The target is a bacterial DUF5606 domain-containing protein, with the sequence: MEFNKIIAVTGKPGLFEILSQTKTGVIVKSIVDGKRFPITATHNVSLLENIAIYTYEEEVPLAKIFKNIADKEDNKEAISHKESAAKLTEYFSEILPDFDEERVYASNIKKVIQWYNTLAKANFDFNTLAVEAVTAEEEE

The starting nanobody, numbered sequentially along its chain, is: QLQLVESGGGLVQAGGSLRLSCTASGSPLKMGWFRQGPGKEREFVAYIFVIFGLPYYADSVKGRFTISRDNAKNTLYLQMNSLKSEDTAVYYCAAYTIETGSRWVWGKGTRVTVSS

The predicted pose of the binder on its target:
């Protein structure tokens, strides 16, 4: 499972891995339940590798946030996303101390933690995220 | 086989603009641009998630460069504005398919030189 193939789809809970390309979209597999189905260009899709969280200085990629959570939790699940907004926000302040509290809402934090736990339950290798700074030469 | 042909490189004054083009022979999942400056390693510039039209940019080019694609012509563009001397590099078109999984396929590159 490669981070650069993981998407979120608006209106569909969970995360999805791209398995194949079609002329009009992609075939995905749900990371939660393993079901396969097509996602087309009419869906609102987000590649996780393109998501970033605002801080007061810069935007921080989700991959780095996931790596920070994994380092704190020894690659295991984090706190439950069902915890109170206050508890989730306090937890996230430990992960990303400078996050922009005016632009990053509790619902965003809940989603990030839920996504992390989804990947952790699927045995995603968070150590692969340490290579997001890898140069183009390693991709040849 | 996936084939990539770049064009549009050249000499431009600082503050100027250039548009790079890349024609692909197939239908990749992602297409993008990398660059290699003098004495530097090849670095990411921008890519687009082709079917969904979703662009992504390196921080060093955000707000100055715009990636786009003409699906009818199967052509990728990189509009480079407000060019700086640091943007001097060979620019490589690159494409990523499911079969290559974790690997970009590269074009031959087109040289961009930004003069002071």
């Amino acid at each position: 499972m490669e981070f650069n193939k993981i998407i979120a789809v608006t209106g569909k809970p969970g995360l999805f891995e791209i398995l194949s390309q079609t002329k009009t979209g992609v075939i995905v597999k749900s990371i939660v339940d393993g079901k396969r189905f097509p996602i087309t260009a009419t869906h609102n899709v987000s590649l996780l590798e393109n998501i970033a969280i605002y801080t007061y200085e810069e935007e921080v990629p989700l991959a780095k946030i996931f790596k920070n959570i994994a380092d704190k939790e020894d690659n295991k699940e984090a706190i439950s996303h069902k915890e109170s907004a206050a508890k989730l926000t306090e937890y996230f302040s430990e992960i990303l101390p400078d996050f922009d509290e005016e632009r990053v809402y509790a619902s965003n934090i809940k989603k990030v933690i839920q996504w992390y736990n989804t990947l952790a339950k699927a045995n995603f290798d968070f150590n692969t995220l340490a290579v997001e700074a890898v140069t183009a030469e390693e991709e040849e | 086989q996936l084939q990539l042909v770049e064009s549009g490189g050249g000499l431009v004054q600082a503050g100027g603009s250039l548009r790079l083009s890349c024609t692909a022979s197939g239908s990749p999942l992602k297409m993008g641009w990398f660059r290699q400056g003098p004495g530097k390693e090849r670095e990411f510039v921008a890519y687009i998630f082709v079917i969904f039209g979703l662009p992504y940019y390196a921080d060093s080019v955000k707000g100055r460069f715009t990636i786009s694609r003409d699906n009818a012509k199967n052509t990728l563009y990189l509009q480079m504005n407000s060019l700086k001397s640091e943007d001097t590099a060979v620019y490589y078109c690159a494409a990523y398919t499911i079969e290559t999984g974790s690997r970009w396929v590269w074009g031959k590159g087109t040289r961009v030189t930004v003069s002071s």

Nothing here is measured, and every structure and effect on binding is computed.

The first round introduces E99N+S102D+R103T, a variant predicted to bind the target worse than the starting nanobody. The binder's Ser102 originally hydrogen bonds to target Glu2, while its Glu99 and Arg103 have no stable partners. The variant cannot be placed reliably on the target. An aspartate near Glu2 may cause repulsion, but the three mutations are not tested separately. The starting nanobody remains the parent sequence.

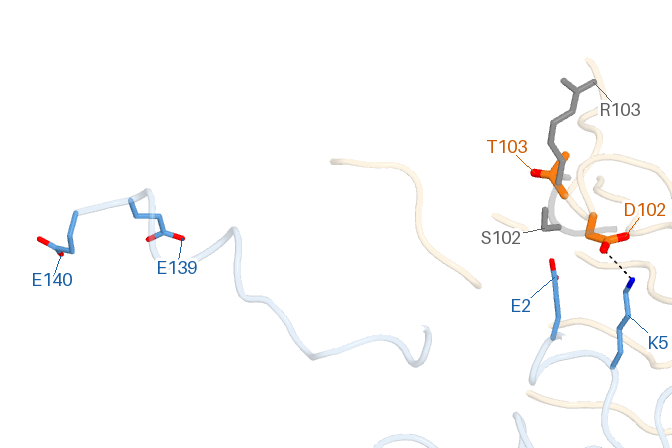
S102D and R103T near target Glu2, Lys5, Glu139 and Glu140, with old side chains in gray, new ones in orange and target residues in blue. In every panel, a dashed line is a polar contact in that particular model; the text goes by what most predictions agree on, which may be fewer bonds.

With I51V present, the binder's hold on the target is predicted to tighten. Isoleucine and valine both rest against target Gln21, Thr24 and Gly25, so the contacts do not explain the gain, although the smaller side chain may fit this surface more easily. I51V enters the parent sequence.

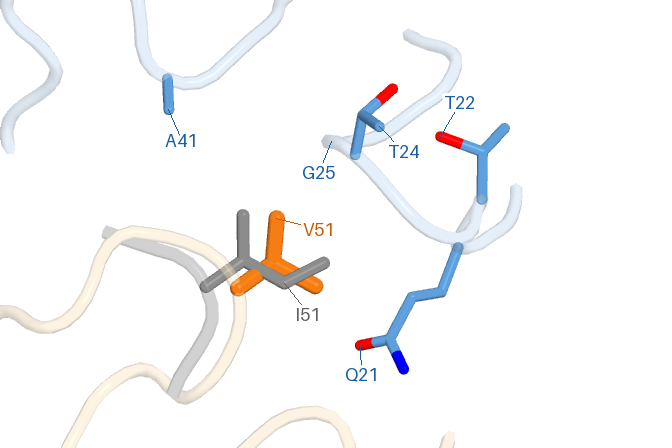
I51V beside target Gln21, Thr24 and Gly25.

For Y96H, predicted binding stays put. The binder's Tyr96 hydrogen bonds to target Asn4 and lies against Asn4 and Lys5, whereas histidine only grazes Asn4. A new backbone hydrogen bond between binder Ile98 and target Lys5 may offset that loss. The mutation is not retained.

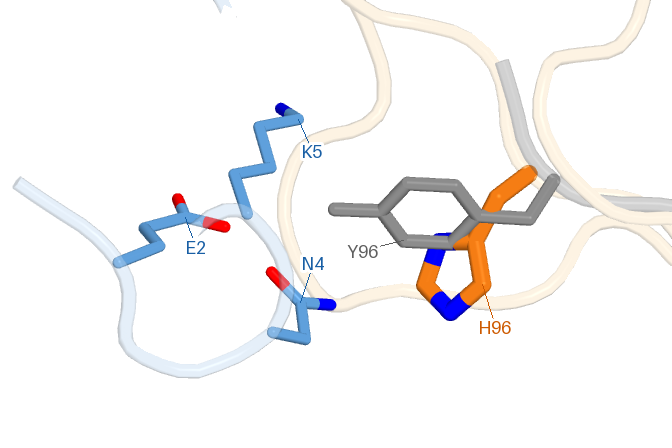
Y96H beside target Glu2, Asn4 and Lys5.

Where P28T is made, the computed affinity is essentially preserved. Both residues form a backbone hydrogen bond with target Gln21, which may explain the tolerance. The binder's Ser27 loses its own bond to Gln21, while its Leu29 gains contact with target Ile18 and its Tyr96 a hydrogen bond to target Glu2. The parent sequence keeps proline.

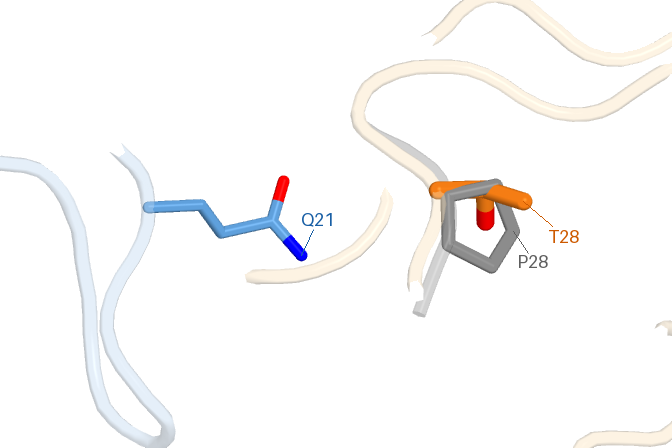
P28T beside target Gln21.

In silico, L29T should lower affinity for the target sharply. The binder's Leu29 makes only glancing contact with target Ile18, Gln21 and Val26, yet the threonine variant has no well-defined binding mode. Such light contacts do not account for the loss; perhaps leucine supports the shape of its own loop. The mutation is discarded.

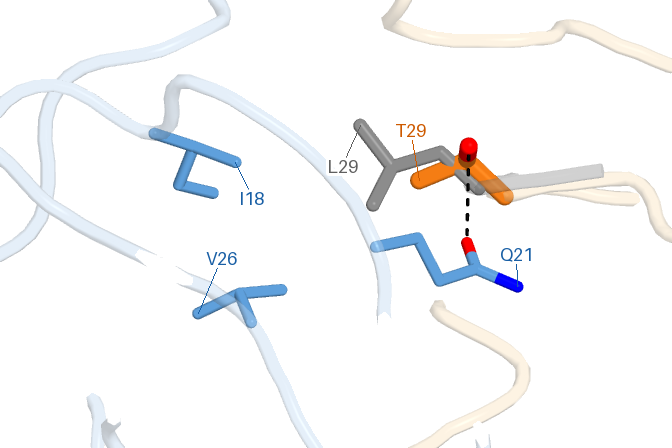
L29T near target Ile18, Gln21 and Val26.

Binding after L54N+Y56I+G101K is predicted to be greatly reduced. In the parent sequence, Tyr56 leans on Asn50 in a target helix, while Leu54 and Gly101 merely brush target Val45 and Glu2, respectively. No dependable complex emerges for the variant. Loss of the aromatic ring is a plausible cause, though the other mutations may contribute, and none is kept.

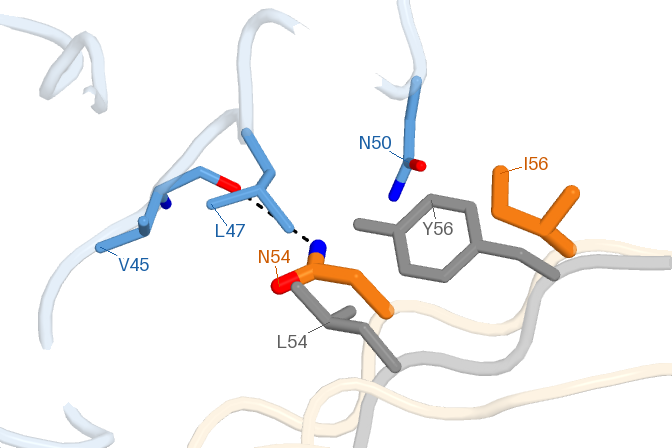
Y56I and L54N near target Val45, Leu47 and Asn50.

The I98W variant is expected to bind the target worse than the parent sequence. The binder's Ile98 sits against Ser20 on a target strand, and tryptophan extends that contact to Gln21. Elsewhere, binder Asp59 comes close to the similarly charged target Glu59. The bulky ring may nudge the nanobody into a less favorable position, so that touching more of the target brings no benefit. Isoleucine stays.

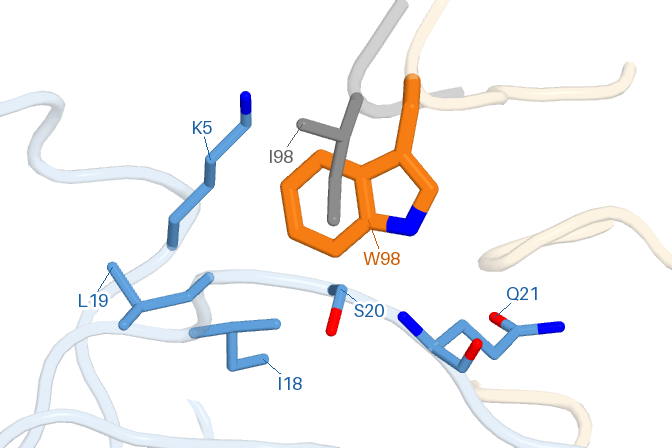
I98W beside target Leu19, Ser20 and Gln21.

With K30D present, the modelled hold on the target loosens severely. The binder's Lys30 forms a salt bridge with target Glu49, donates a hydrogen bond to the backbone of Asn4 and lies along Leu47. Aspartate is shorter, cannot donate that bond and carries the same charge as Glu49, which probably explains why the variant finds no convincing placement. It is set aside.

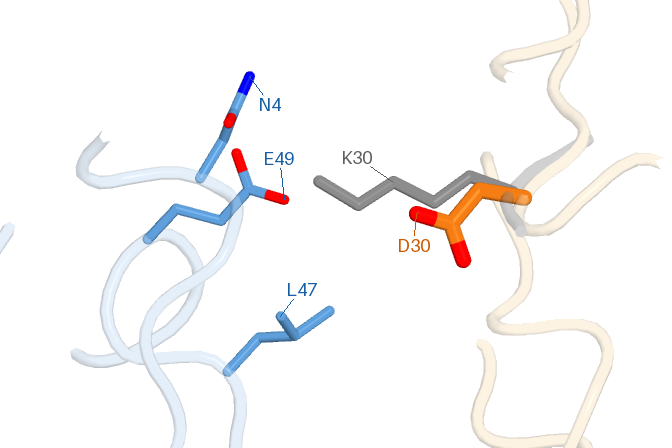
K30D, superimposed on the parent's pose, with target Asn4, Leu47 and Glu49.

For F49I+E99D+R103T, predicted binding goes down steeply. Of these binder positions, only Phe49 steadily engages the target, through the hydrophobic strand residues Ile18 and Leu47. The variant's position on the target is uncertain. Isoleucine may cover this patch less well than a phenyl ring, although the round does not isolate that mutation. The parent sequence is unchanged.

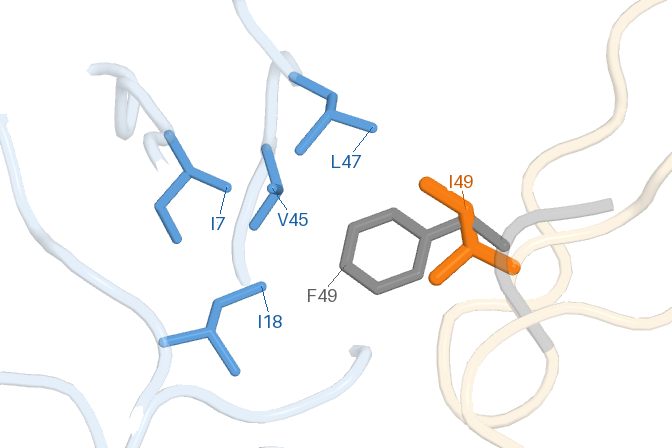
F49I among target Ile7, Ile18, Val45 and Leu47.

Where K30N is made, the computed affinity falls far below that of the parent sequence. Lysine's interactions with target Asn4, Leu47 and Glu49 again give way to an ill-defined complex. Because asparagine is neutral, repulsion alone cannot explain both results at this position, and lysine's reach and positive charge seem to matter in themselves. Lys30 is retained.

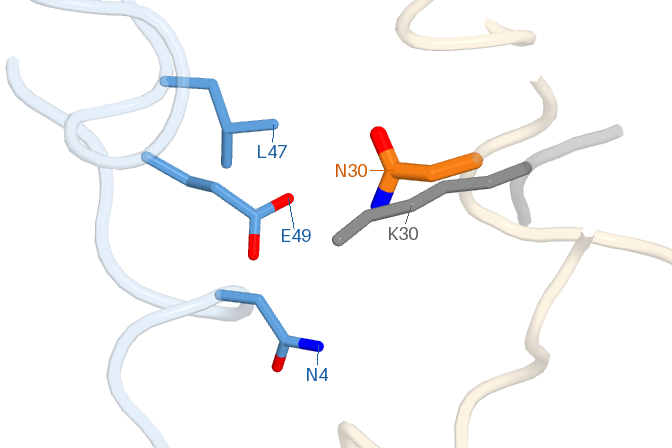
K30N near target Asn4, Leu47 and Glu49.

In silico, M31Q+Y96Q+R103D should raise affinity for the target. The binder's Gln96 keeps the hydrogen bond to target Asn4 without tyrosine's packing, and its Asp103 touches target Glu140, whereas arginine had no steady partner. Position 31 makes no lasting contact before or after. Binder Gly101 gains a backbone hydrogen bond to Asn4, binder Ser102 now bonds to target Glu2 through the backbone, and binder Ser27 loses its bond to target Gln21. No single mutation can be credited, and all three join the parent sequence.

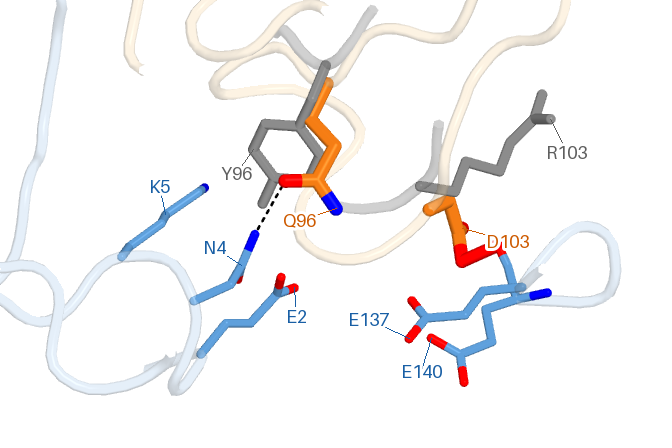
Y96Q and R103D with target Glu2, Asn4, Lys5, Glu137 and Glu140.

After F52H, modelled binding is much reduced. The binder's Phe52 nestles among target Val26, Ile39, Thr40, Ala41 and Val45, a largely nonpolar surface. Histidine is also aromatic, but it is smaller and more polar, and presumably more costly to bury there. The variant yields no trustworthy binding mode and is dropped.

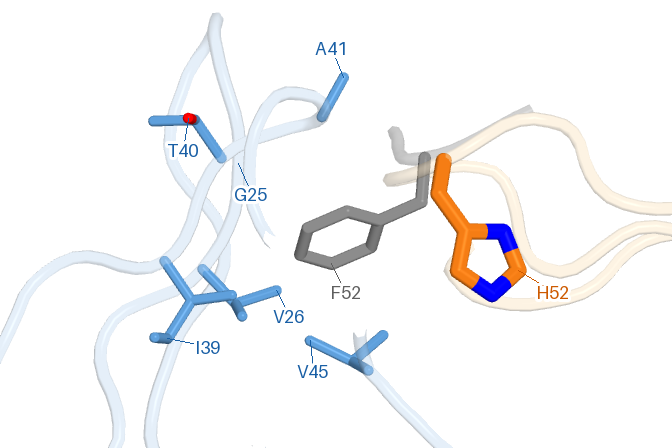
F52H among target Val26, Ile39, Thr40, Ala41 and Val45.

The K30V+V51H+Y56L variant is predicted to bind far worse. It removes the lysine that pairs with target Glu49, puts a larger, polar ring where valine meets target Gln21 and Gly25, and takes the tyrosine away from target Asn50. Its own contacts cannot be assigned with confidence. Earlier rounds suggest that losing binder Lys30 could suffice, so little follows about the other mutations. None is carried forward.

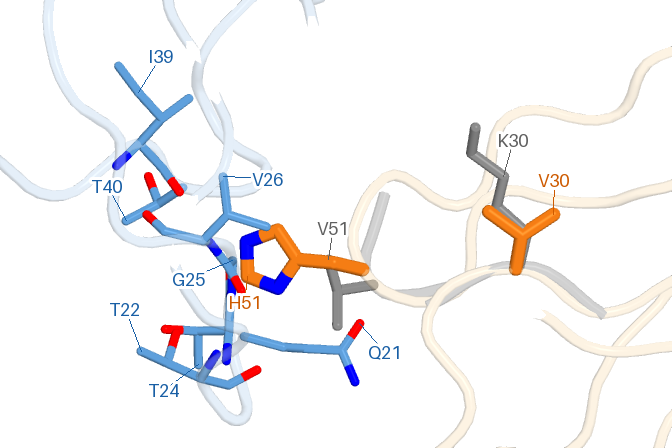
V51H and K30V, superimposed on the parent's pose, with target Gln21, Thr24, Gly25 and Val26.

With S27D present, the binder's hold is expected to tighten. Its Ser27 only skims target Gln21 in the parent sequence, whereas Asp27 restores a backbone hydrogen bond to that residue. The nanobody also shifts on the target, so the gain may reflect a broader adjustment as much as the new charge. S27D is adopted.

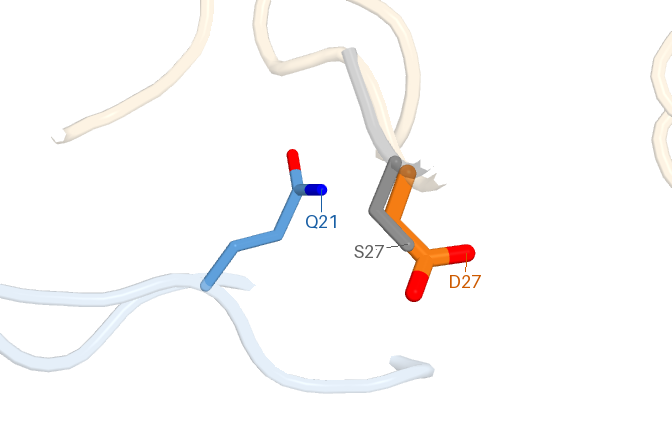
S27D beside target Gln21.

For L29T, now made in this updated parent sequence, predicted binding again goes down sharply. The binder's Leu29 has only marginal contact with target Gln21 and Val26, and the variant once more lacks a credible placement. The same result in two backgrounds is consistent with a structural role for leucine, which is kept.

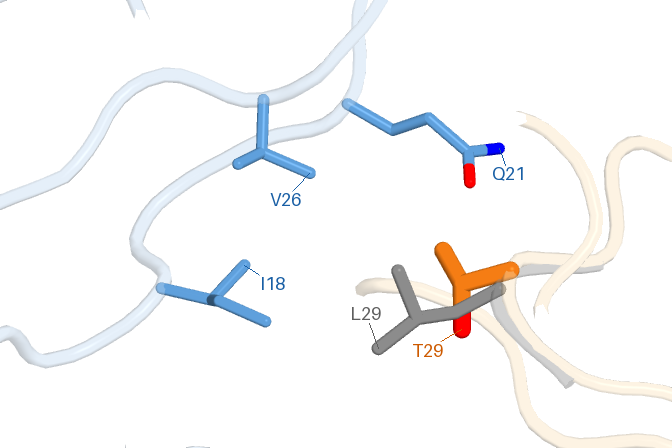
L29T, superimposed on the parent's pose, with target Ile18, Gln21 and Val26.

The best-ranked design of the series carries S27D+M31Q+I51V+Y96Q+R103D and is predicted to bind far better than the starting nanobody. Its sequence is: QLQLVESGGGLVQAGGSLRLSCTASGDPLKQGWFRQGPGKEREFVAYIFVVFGLPYYADSVKGRFTISRDNAKNTLYLQMNSLKSEDTAVYYCAAQTIETGSDWVWGKGTRVTVSS

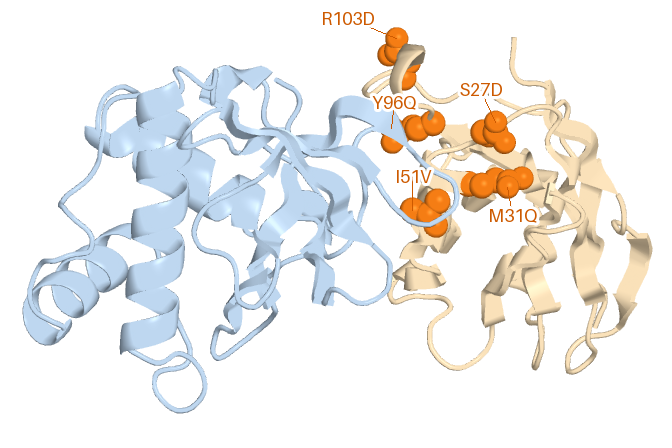
The whole final complex, with the target in pale blue, the binder in pale orange and side chains that differ from the start as orange spheres.

Against this target, the predictions favor a binder that combines hydrophobic packing with well-placed polar groups. Phe49 covers target Ile7, Ile18 and Leu47, and Phe52 covers the nonpolar patch around target Val26, Ile39 and Val45. Position 30 calls for a long, positive side chain, with lysine reaching both target Glu49 and the backbone of Asn4. The binder's Tyr47 hydrogen bonds to target Glu49 and Asn50, and its Tyr56 rests on Asn50, although neither tyrosine, nor Phe49, is tested alone.

Around this core, the predictions favor compact aliphatic residues in the binder, Val51 against target Gln21 and Gly25 and Ile98 against target Leu19 and Ser20. They also favor Asp27, with its backbone bond to target Gln21, and the combination of Gln31, Gln96 and Asp103, which comes with hydrogen bonds to the target's N-terminal segment. They argue against shortening and neutralizing or reversing the charge at binder position 30, placing a polar ring at 52, adding tryptophan's bulk at 98, and exchanging Leu29 for threonine, however little that leucine appears to touch.